# Substitutions in a minibinder against a HIT family hydrolase

The surface covered by the binder on its target, a HIT family hydrolase from Bacillales, consisted largely of loops beside a short N-terminal helix and mixed hydrophobic side chains with acidic ones. All structures and binding effects described here were computed, not measured.

Target sequence: MDCIGCKLANKNEPVYVVYEDDYVCCFLDHLPFNEGHTLILPKKHFYEVEELDESTSKSIMEASILLSKVIKELYHPDGITICQNGGVFNELTHYHMHIVPRYENQSFSTFYSDDESANMGITERLKETQEKMVGIINKL

Starting binder sequence: MTREEKEKSLKAILAYAEIMKAMKSKEEREAFYEKVKALQEKTSPSPRAFRRFMRLLRYLLVGILAKAAEQ

Folding the sequences together gives this model.
Amino acid sequence: MDCIGCKLANKNEPVYVVYEDDYVCCFLDHLPFNEGHTLILPKKHFYEVEELDESTSKSIMEASILLSKVIKELYHPDGITICQNGGVFNELTHYHMHIVPRYENQSFSTFYSDDESANMGITERLKETQEKMVGIINKL
Amino acid sequence: MTREEKEKSLKAILAYAEIMKAMKSKEEREAFYEKVKALQEKTSPSPRAFRRFMRLLRYLLVGILAKAAEQ
């Protein structure tokens, strides 16, 4: 399968995994909006949300709950955005859910910006971020 | 872009990423990246398609850049 999402979710491309189970792989977004921005991808190839099977859907929601708790403990955001982009807006052509820490003083409109050079420091710390999140997950 | 067009573009992105991962030199990777960027700017069907292509290529290479920094 020549799907970038499948390769990422099955660790056939480099990823910073923070959690996985039989159905999903959760890894840090390589071009994050904020530190702790995490993606949840099914290991099977699903494109749209309505294609997900019951077991995968359950694992995705459970992972989102876990990641929300971890992010709140590490970063104390003002809130968390959970979203998915479908159709032409799904750049990976593979279902993925975003778990994004949010702060009141930062507009979310820049989430859709193509210019993400301002997040290079966060990208350089991905290994450190991964270790922190895994550490908390292991204690839960 | 259609789903089919995005999938064809993803195959090209993966191929470029593999080529760049095999390069030994940071300078060689940067030169190749700029050649790919110039080609894609001329051949992409739209500015959105061009930006998507380049963002996904950078996405796949971030781990490579981090490894190079560690050496």
């Amino acid at each position: 399968m020549d799907c970038i999402g499948c390769k990422l979710a099955n660790k056939n491309e480099p990823v910073y995994v923070v959690y996985e189970d039989d159905y999903v792989c959760c890894f840090l977004d390589h071009l994050p909006f904020n530190e702790g921005h995490t993606l949840i991808l099914p290991k099977k190839h699903f494109y749209e949300v309505e294609e997900l099977d019951e077991s995968t859907s359950k694992s995705i929601m459970e992972a989102s709950i876990l990641l929300s708790k971890v992010i709140k403990e590490l970063y104390h955001p003002d809130g968390i955005t959970i979203c998915q982009n479908g159709g032409v807006f799904n750049e990976l052509t593979h279902y993925h859910m975003h778990i994004v820490p949010r702060y009141e003083n930062q507009s979310f409109s820049t989430f859709y910006s193509d210019d993400e050079s301002a997040n290079m420091g966060i990208t350089e710390r991905l290994k450190e971020t991964q270790e922190k999140m895994v550490g908390i997950i292991n204690k839960l | 872009m259609t789903r089919e067009e995005k999938e064809k573009s993803l195959k090209a992105i993966l191929a470029y990423a593999e080529i760049m991962k095999a390069m030994k030199s940071k300078e060689e990777r940067e030169a190749f990246y700029e050649k790919v960027k110039a080609l894609q700017e001329k051949t992409s069907p739209s500015p959105r398609a061009f930006r998507r292509f380049m963002r996904l290529l950078r996405y796949l290479l971030v781990g490579i850049l981090a490894k190079a920094a560690e050496q």

The 71-residue binder engaged this surface through its first and third helices. Helix 1 lay along target Ile4, Lys7 and Thr93, while helix 3 met target Asp29, His30, Leu31 and Glu91. Each variant was built on and compared with the reference, the best design up to that point.

## Lysine 21 to isoleucine

Next to the reference, this variant was predicted to bind worse. Lys21, in binder helix 1, had formed a salt bridge with target Glu13, which isoleucine cannot do. Losing that charge pair may have mattered, but the variant could not be placed reliably on the target.

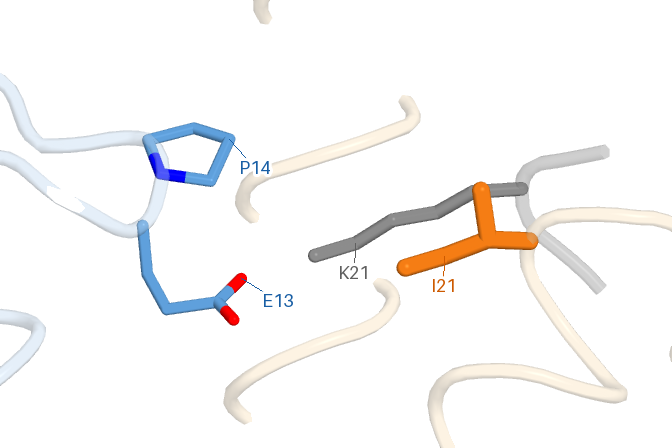
Lysine 21 to isoleucine, with the old side chain in gray, the new one in orange, and target Glu13 and Pro14 in blue. Only one of the repeated predictions is pictured each time, with dashes for its possible hydrogen bonds; the text counts only contacts that most of the models share.

## Leucine 60 to phenylalanine

The binder carrying phenylalanine 60 showed essentially no change in predicted affinity. This helix 3 position kept its contact with target Ile4 and exchanged Glu13 for Leu8. Elsewhere, new contacts formed with target Tyr16, Leu31 and Glu116, while binder Leu14 left target Asp2 and Lys7. Gains and losses may have balanced, and leucine was retained.

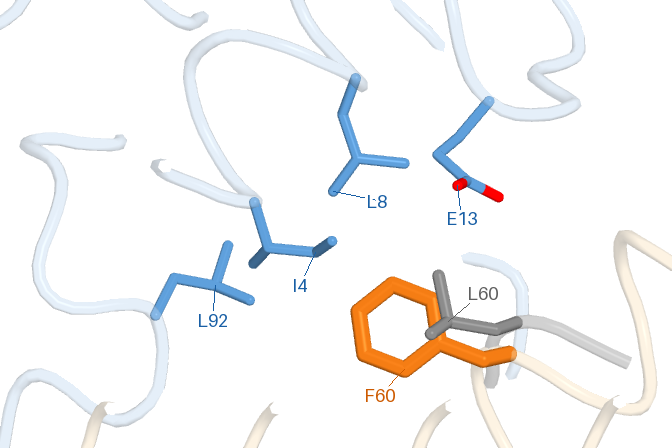
Leucine 60 to phenylalanine, with target Ile4, Leu8, Glu13 and Leu92.

## Lysine 11 to phenylalanine

With phenylalanine 11 in place, modelled binding was far worse. Lys11 in helix 1 had rested against target Asp2, and the variant yielded no dependable binding arrangement. A bulky, uncharged ring may suit that acidic neighbor less well than a flexible lysine, although this contact alone hardly explained so large a loss.

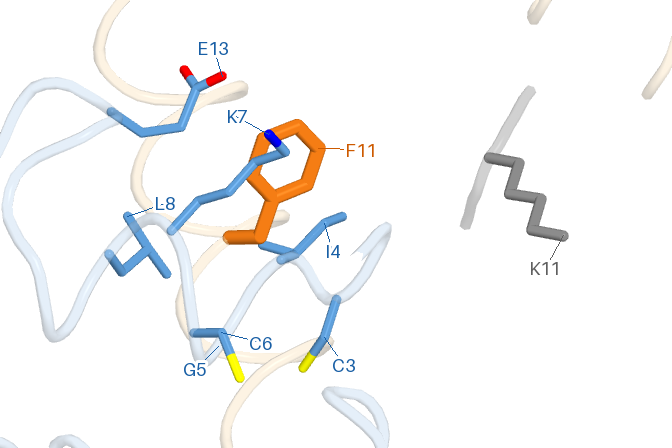
Lysine 11 to phenylalanine, superimposed on the reference pose, with target residues including Cys3, Ile4 and Lys7.

## Arginine 55 to histidine

The histidine 55 variant was computed to be about indistinguishable from the reference and was not adopted. In helix 3, histidine preserved the arginine's packing against target Leu31 but gave up its salt bridge with target Glu91, suggesting that this bridge contributed little.

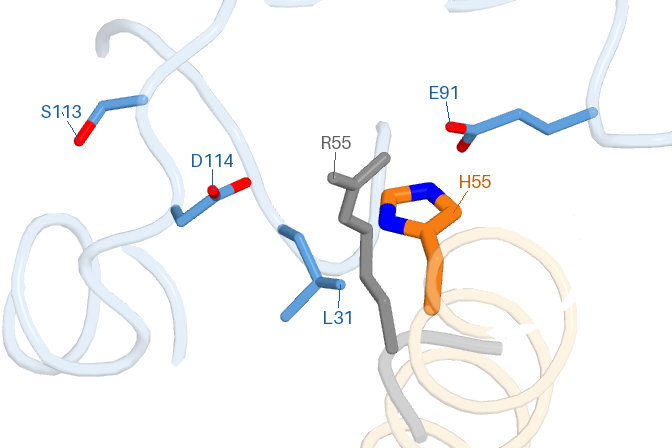
Arginine 55 to histidine, with target Leu31, Glu91, Ser113 and Asp114.

## Glycine 63 to leucine

This substitution was predicted to be affinity-reducing. Gly63 in helix 3 had only grazed target Tyr16, and with leucine the binder's placement became uncertain. The absence of a side chain probably allowed the helix to approach the target closely.

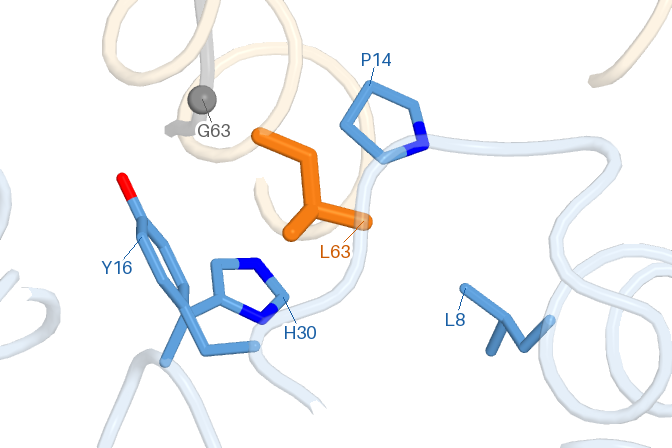
Glycine 63 to leucine, with target Leu8, Pro14, Tyr16 and His30.

## Glutamate 18 to asparagine

For asparagine 18, the prediction was no appreciable difference. Glu18 in helix 1 had sat near the like charge of target Glu13. Asparagine removed that pairing but made no stable contact, and binder Leu14 lost touch with target Asp2. Relieving the apparent repulsion brought no net benefit, and glutamate stayed.

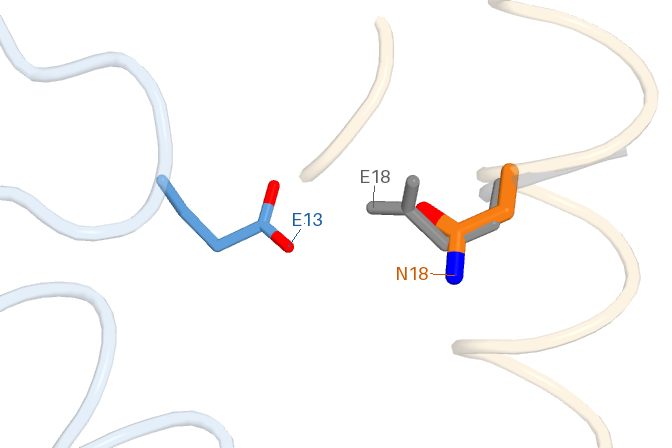
Glutamate 18 to asparagine, with target Glu13.

## Alanine 66 to glutamine

Relative to the reference, the glutamine 66 variant was predicted to bind far better. Alanine, near the end of helix 3, had scarcely reached target Tyr16. Glutamine lay against that ring and hydrogen-bonded to the backbone of target Thr123, while binder Lys67 gained contact with target Pro14. A longer side chain with a polar tip apparently bridged a gap. This variant became the reference.

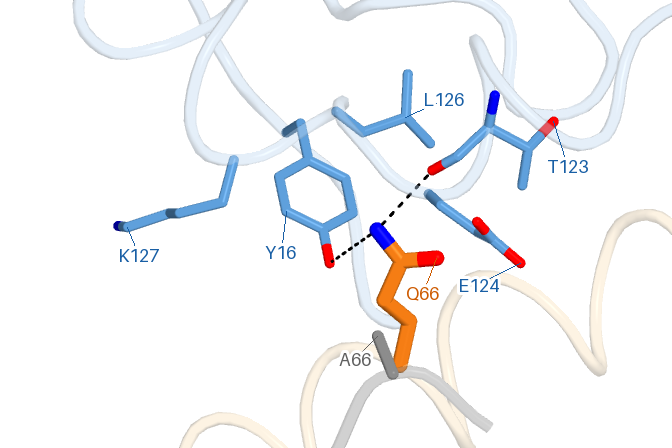
Alanine 66 to glutamine, with target Tyr16, Thr123, Glu124, Leu126 and Lys127.

## Leucine 60 to proline

Compared with the new reference, the binder carrying proline 60 showed a large loss of predicted affinity. Leucine had contacted target Ile4 and Glu13, whereas the variant gave no trustworthy complex. Proline lacks the backbone amide hydrogen needed within a helix, so it probably distorted helix 3 at a site that had tolerated phenylalanine.

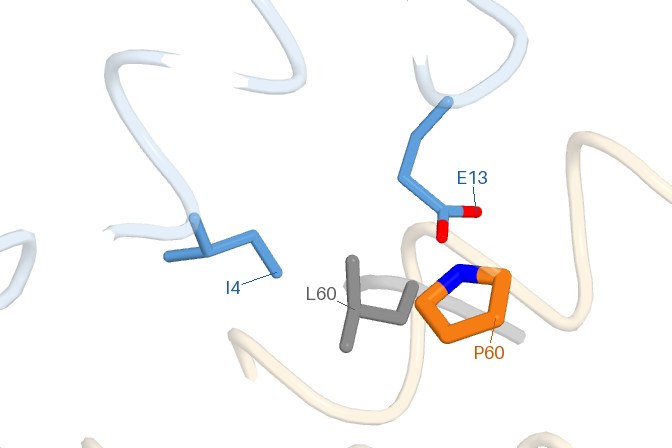
Leucine 60 to proline, with target Ile4 and Glu13.

## Glutamate 70 to methionine

With methionine 70 in place, the binder was expected to bind far worse. Glu70, at the end of helix 3, had hydrogen-bonded to target Tyr16 and packed against both Tyr16 and Lys127. Methionine held no lasting contact. Binder Val62 shifted from target Thr123 to Tyr16, and binder Gln66 and Lys67 lost their packing with target Tyr16 and Pro14, respectively. The carboxylate may therefore have anchored this whole end of the helix.

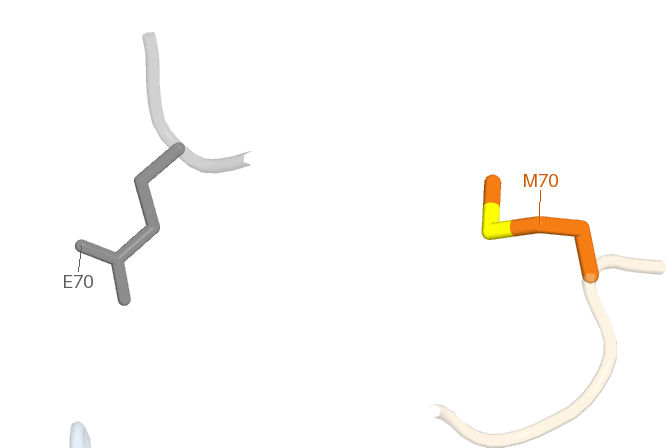
Glutamate 70 to methionine, with the earlier binder superimposed on the new pose and no target residue near enough to be drawn.

## Arginine 55 to glutamine and leucine 60 to tryptophan

This variant was computed to bind far more loosely than the reference. Arg55 had engaged target Leu31 and Glu91, and Leu60 target Ile4 and Glu13, but the new contacts could not be assigned reliably. Tryptophan may have been too large for a site that accepted phenylalanine, although neither substitution was tested alone.

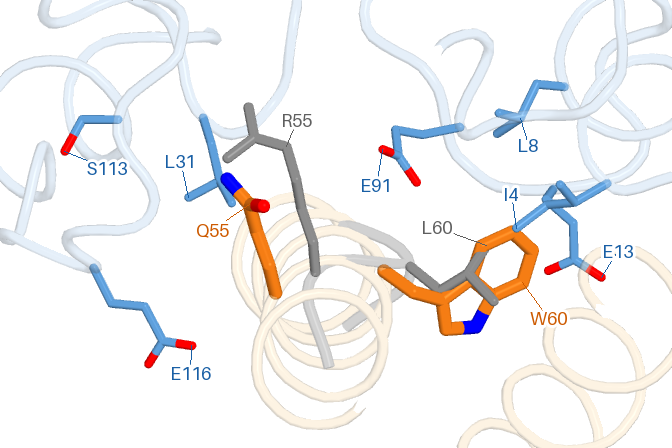
Arginine 55 to glutamine and leucine 60 to tryptophan, with target residues including Ile4, Leu8, Leu31 and Glu91.

## Leucine 14 to alanine and tyrosine 33 to lysine

Together, these substitutions were predicted to be strongly affinity-reducing. Leu14 in helix 1 had lain against target Ile4 and Lys7, and Tyr33 in helix 2 had hydrogen-bonded to target Glu116. No well-defined complex emerged. Reduced hydrophobic packing by the small alanine was a plausible cause, but could not be separated from the change at position 33.

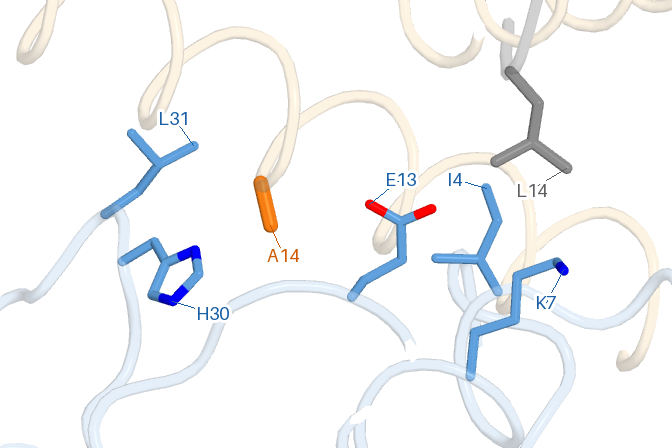
Leucine 14 to alanine, superimposed on the reference pose, with target residues including Ile4, Lys7 and Glu13.

## Leucine 14 to lysine

For lysine 14, the prediction was far worse binding. Leucine's packing against target Ile4 and Lys7 gave way to a positive charge beside that same Lys7. Binder Tyr59 also lost contact with target Leu8, as did binder Lys67 with target Pro14. Lost packing and charge repulsion probably acted together.

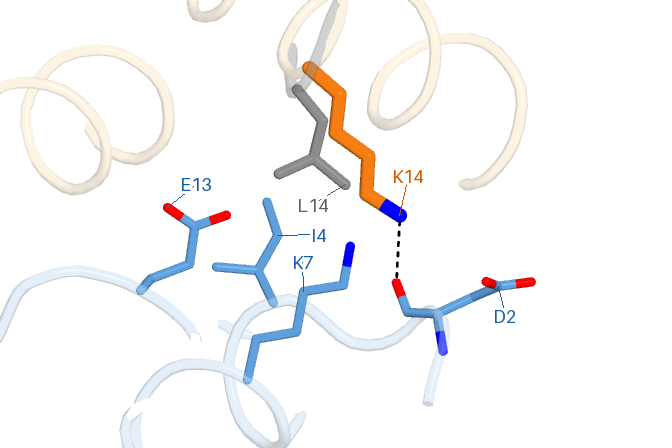
Leucine 14 to lysine, with target Asp2, Ile4, Lys7 and Glu13.

## Tyrosine 59 to tryptophan

Next to the reference, the tryptophan 59 variant was predicted to bind better. Tyrosine, in helix 3, had nestled among target Leu8, Asp29, His30 and Leu31. Tryptophan kept those contacts and the hydrogen bond from its own backbone to His30, extended to target Phe27, and hydrogen-bonded to Asp29 in place of the His30 backbone.

Binder Gly63 also gained a backbone hydrogen bond to target His30, and Gln66 moved its packing from target Tyr16 to Thr123. The larger ring probably filled the site more completely, outweighing the lost contacts of binder Lys11 with target Asp2 and binder Leu60 with target Glu13. The substitution was carried forward.

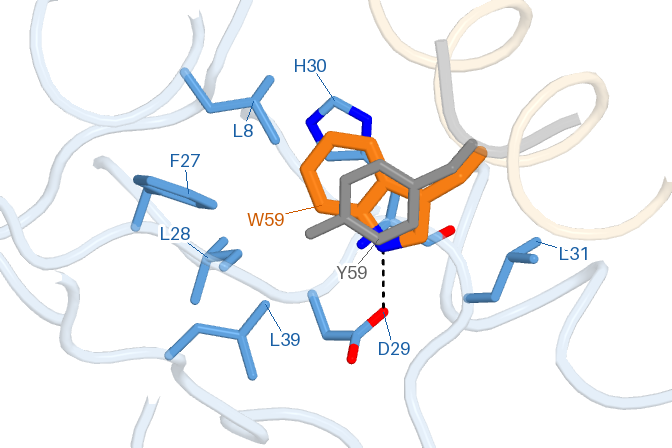
Tyrosine 59 to tryptophan, with target residues including Leu8, Phe27, Asp29, His30 and Leu31.

## Leucine 10 to aspartate and alanine 22 to glutamate

The binder carrying both helix 1 substitutions showed a gain in predicted affinity and became the reference. Asp10 kept leucine's contact with target Ile4 and added a hydrogen bond to target Thr93, while position 22 had no persistent target contact before or after. Binder Lys6, Lys11 and Ile13 gained contacts with target Asn90, Asp2 and Ile4, respectively, whereas contacts with target Phe89 and Glu116 were lost. The hydrogen bond to Thr93 offered a possible explanation, but the contribution of each substitution remained unresolved.

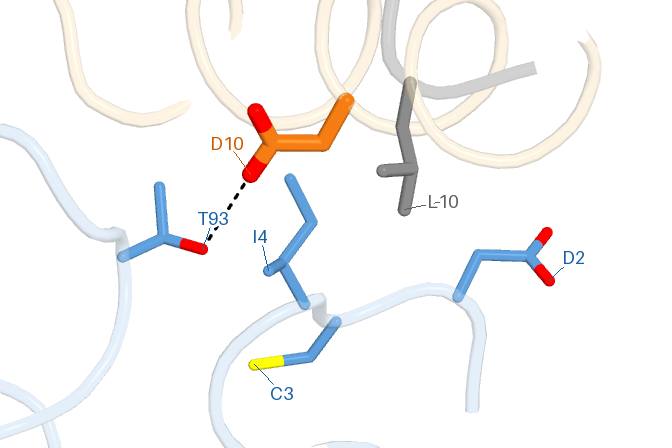
Leucine 10 to aspartate, with target Asp2, Cys3, Ile4 and Thr93.

## Leucine 56 to methionine

With methionine 56 in place, modelled binding was about the same. Leucine in helix 3 had only brushed target Ile4, Glu91 and Leu92, and methionine settled against Ile4. Exchanging similarly sized hydrophobic residues apparently added little, and leucine was retained.

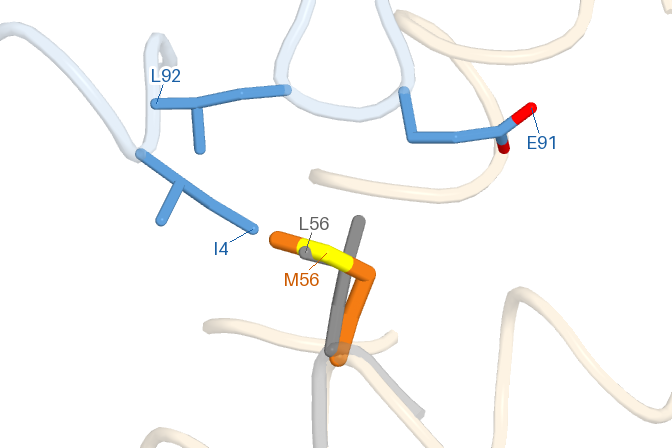
Leucine 56 to methionine, with target Ile4, Glu91 and Leu92.

## Glutamate 18 to lysine and arginine 58 to phenylalanine

This variant was computed to bind far more weakly than the reference. Lys18 removed the like-charge pairing with target Glu13 but found no stable partner. Phe58 in helix 3 kept arginine's contact with target Leu31 and added Met120. Elsewhere, binder Lys6 and Lys67 lost hydrogen bonds to the backbones of target Val88 and Val15, respectively, and Lys67 left target Tyr16. These distant losses may have contributed, but could not be traced to either substitution.

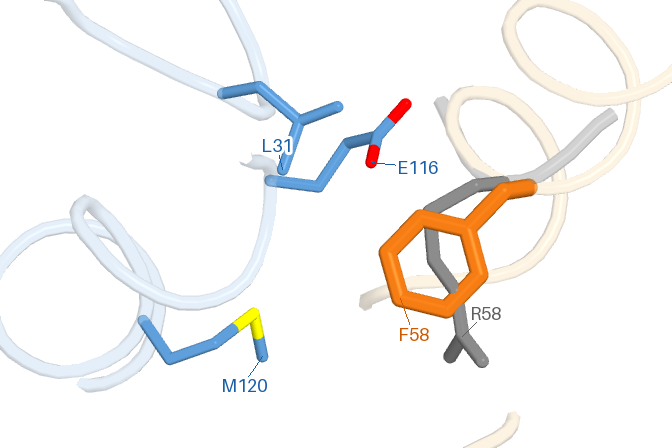
Arginine 58 to phenylalanine, with target Leu31, Glu116 and Met120.

## Glutamate 70 to serine

This substitution was predicted to be affinity-reducing. Serine maintained none of glutamate's contacts with target Tyr16 and Lys127. New contacts with target Leu31, Phe89 and Glu116 appeared elsewhere, but binder Lys6 lost its hydrogen bond to target Val88, and Lys21 its salt bridge with target Glu13. Taken with the methionine variant, this suggested that position 70 needed both reach and a polar, perhaps acidic, tip.

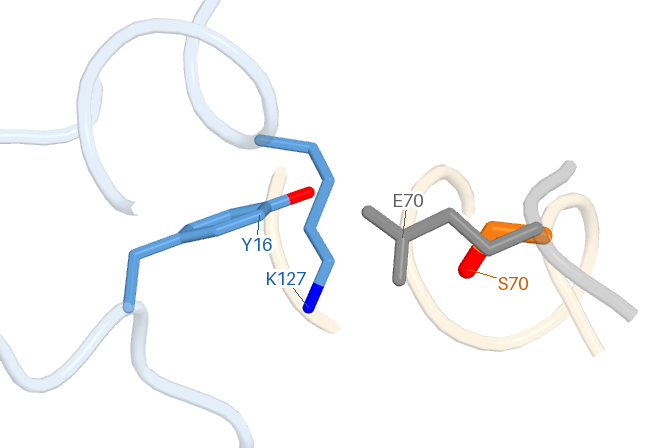
Glutamate 70 to serine, with target Tyr16 and Lys127.

## Glycine 63 to serine

For serine 63, the prediction was worse binding. Glycine had made only marginal contact with target Pro14 and His30, whereas serine pressed against Pro14 and hydrogen-bonded to its backbone. However, binder Leu60 and Glu70 lost their packing with target Glu13 and Tyr16, respectively. As with leucine, a side chain here may have disturbed the seating of helix 3.

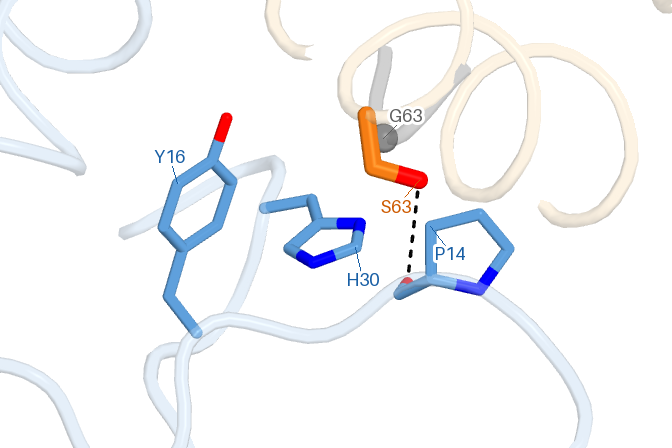
Glycine 63 to serine, with target Pro14, Tyr16 and His30.

## The final design and the target's preferences

The best design combined alanine 66 to glutamine, tyrosine 59 to tryptophan, leucine 10 to aspartate and alanine 22 to glutamate. It was predicted to bind far better than the starting binder, and its interface was modelled with confidence.

Final binder sequence: MTREEKEKSDKAILAYAEIMKEMKSKEEREAFYEKVKALQEKTSPSPRAFRRFMRLLRWLLVGILQKAAEQ

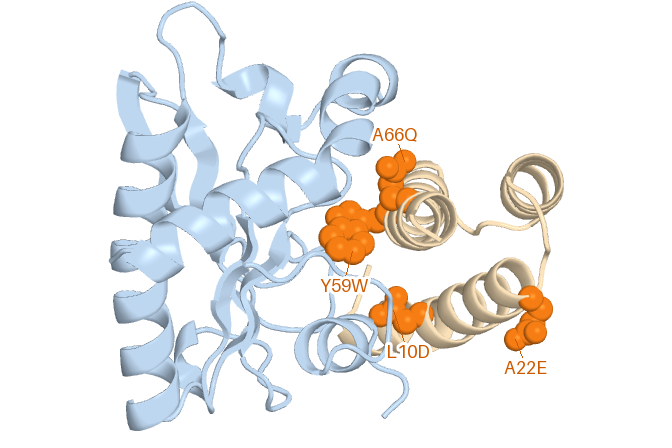
The final complex, with the target in pale blue, the binder in pale orange, and side chains that differ from the start as orange spheres.

On binder helix 3, the predictions favored tryptophan at position 59, facing target Phe27 and the adjoining loop, and long polar side chains beside target Tyr16: glutamine at 66 and glutamate at 70. Glycine was preferred at 63, and either leucine or phenylalanine served at 60. Positions 55 and 56 tolerated histidine and methionine, respectively, without gain. On helix 1, the predictions favored hydrophobic leucine at 14 against target Ile4, lysines at 11 and 21 near acidic target residues, and aspartate at 10 together with glutamate at 22.

The predictions disfavored proline within helix 3, a positive charge at binder position 14, hydrophobic replacements at 11, 21 or 70, and a short side chain at 70. They also argued against adding a side chain at 63, where even a new hydrogen bond came at the expense of packing elsewhere along the helix.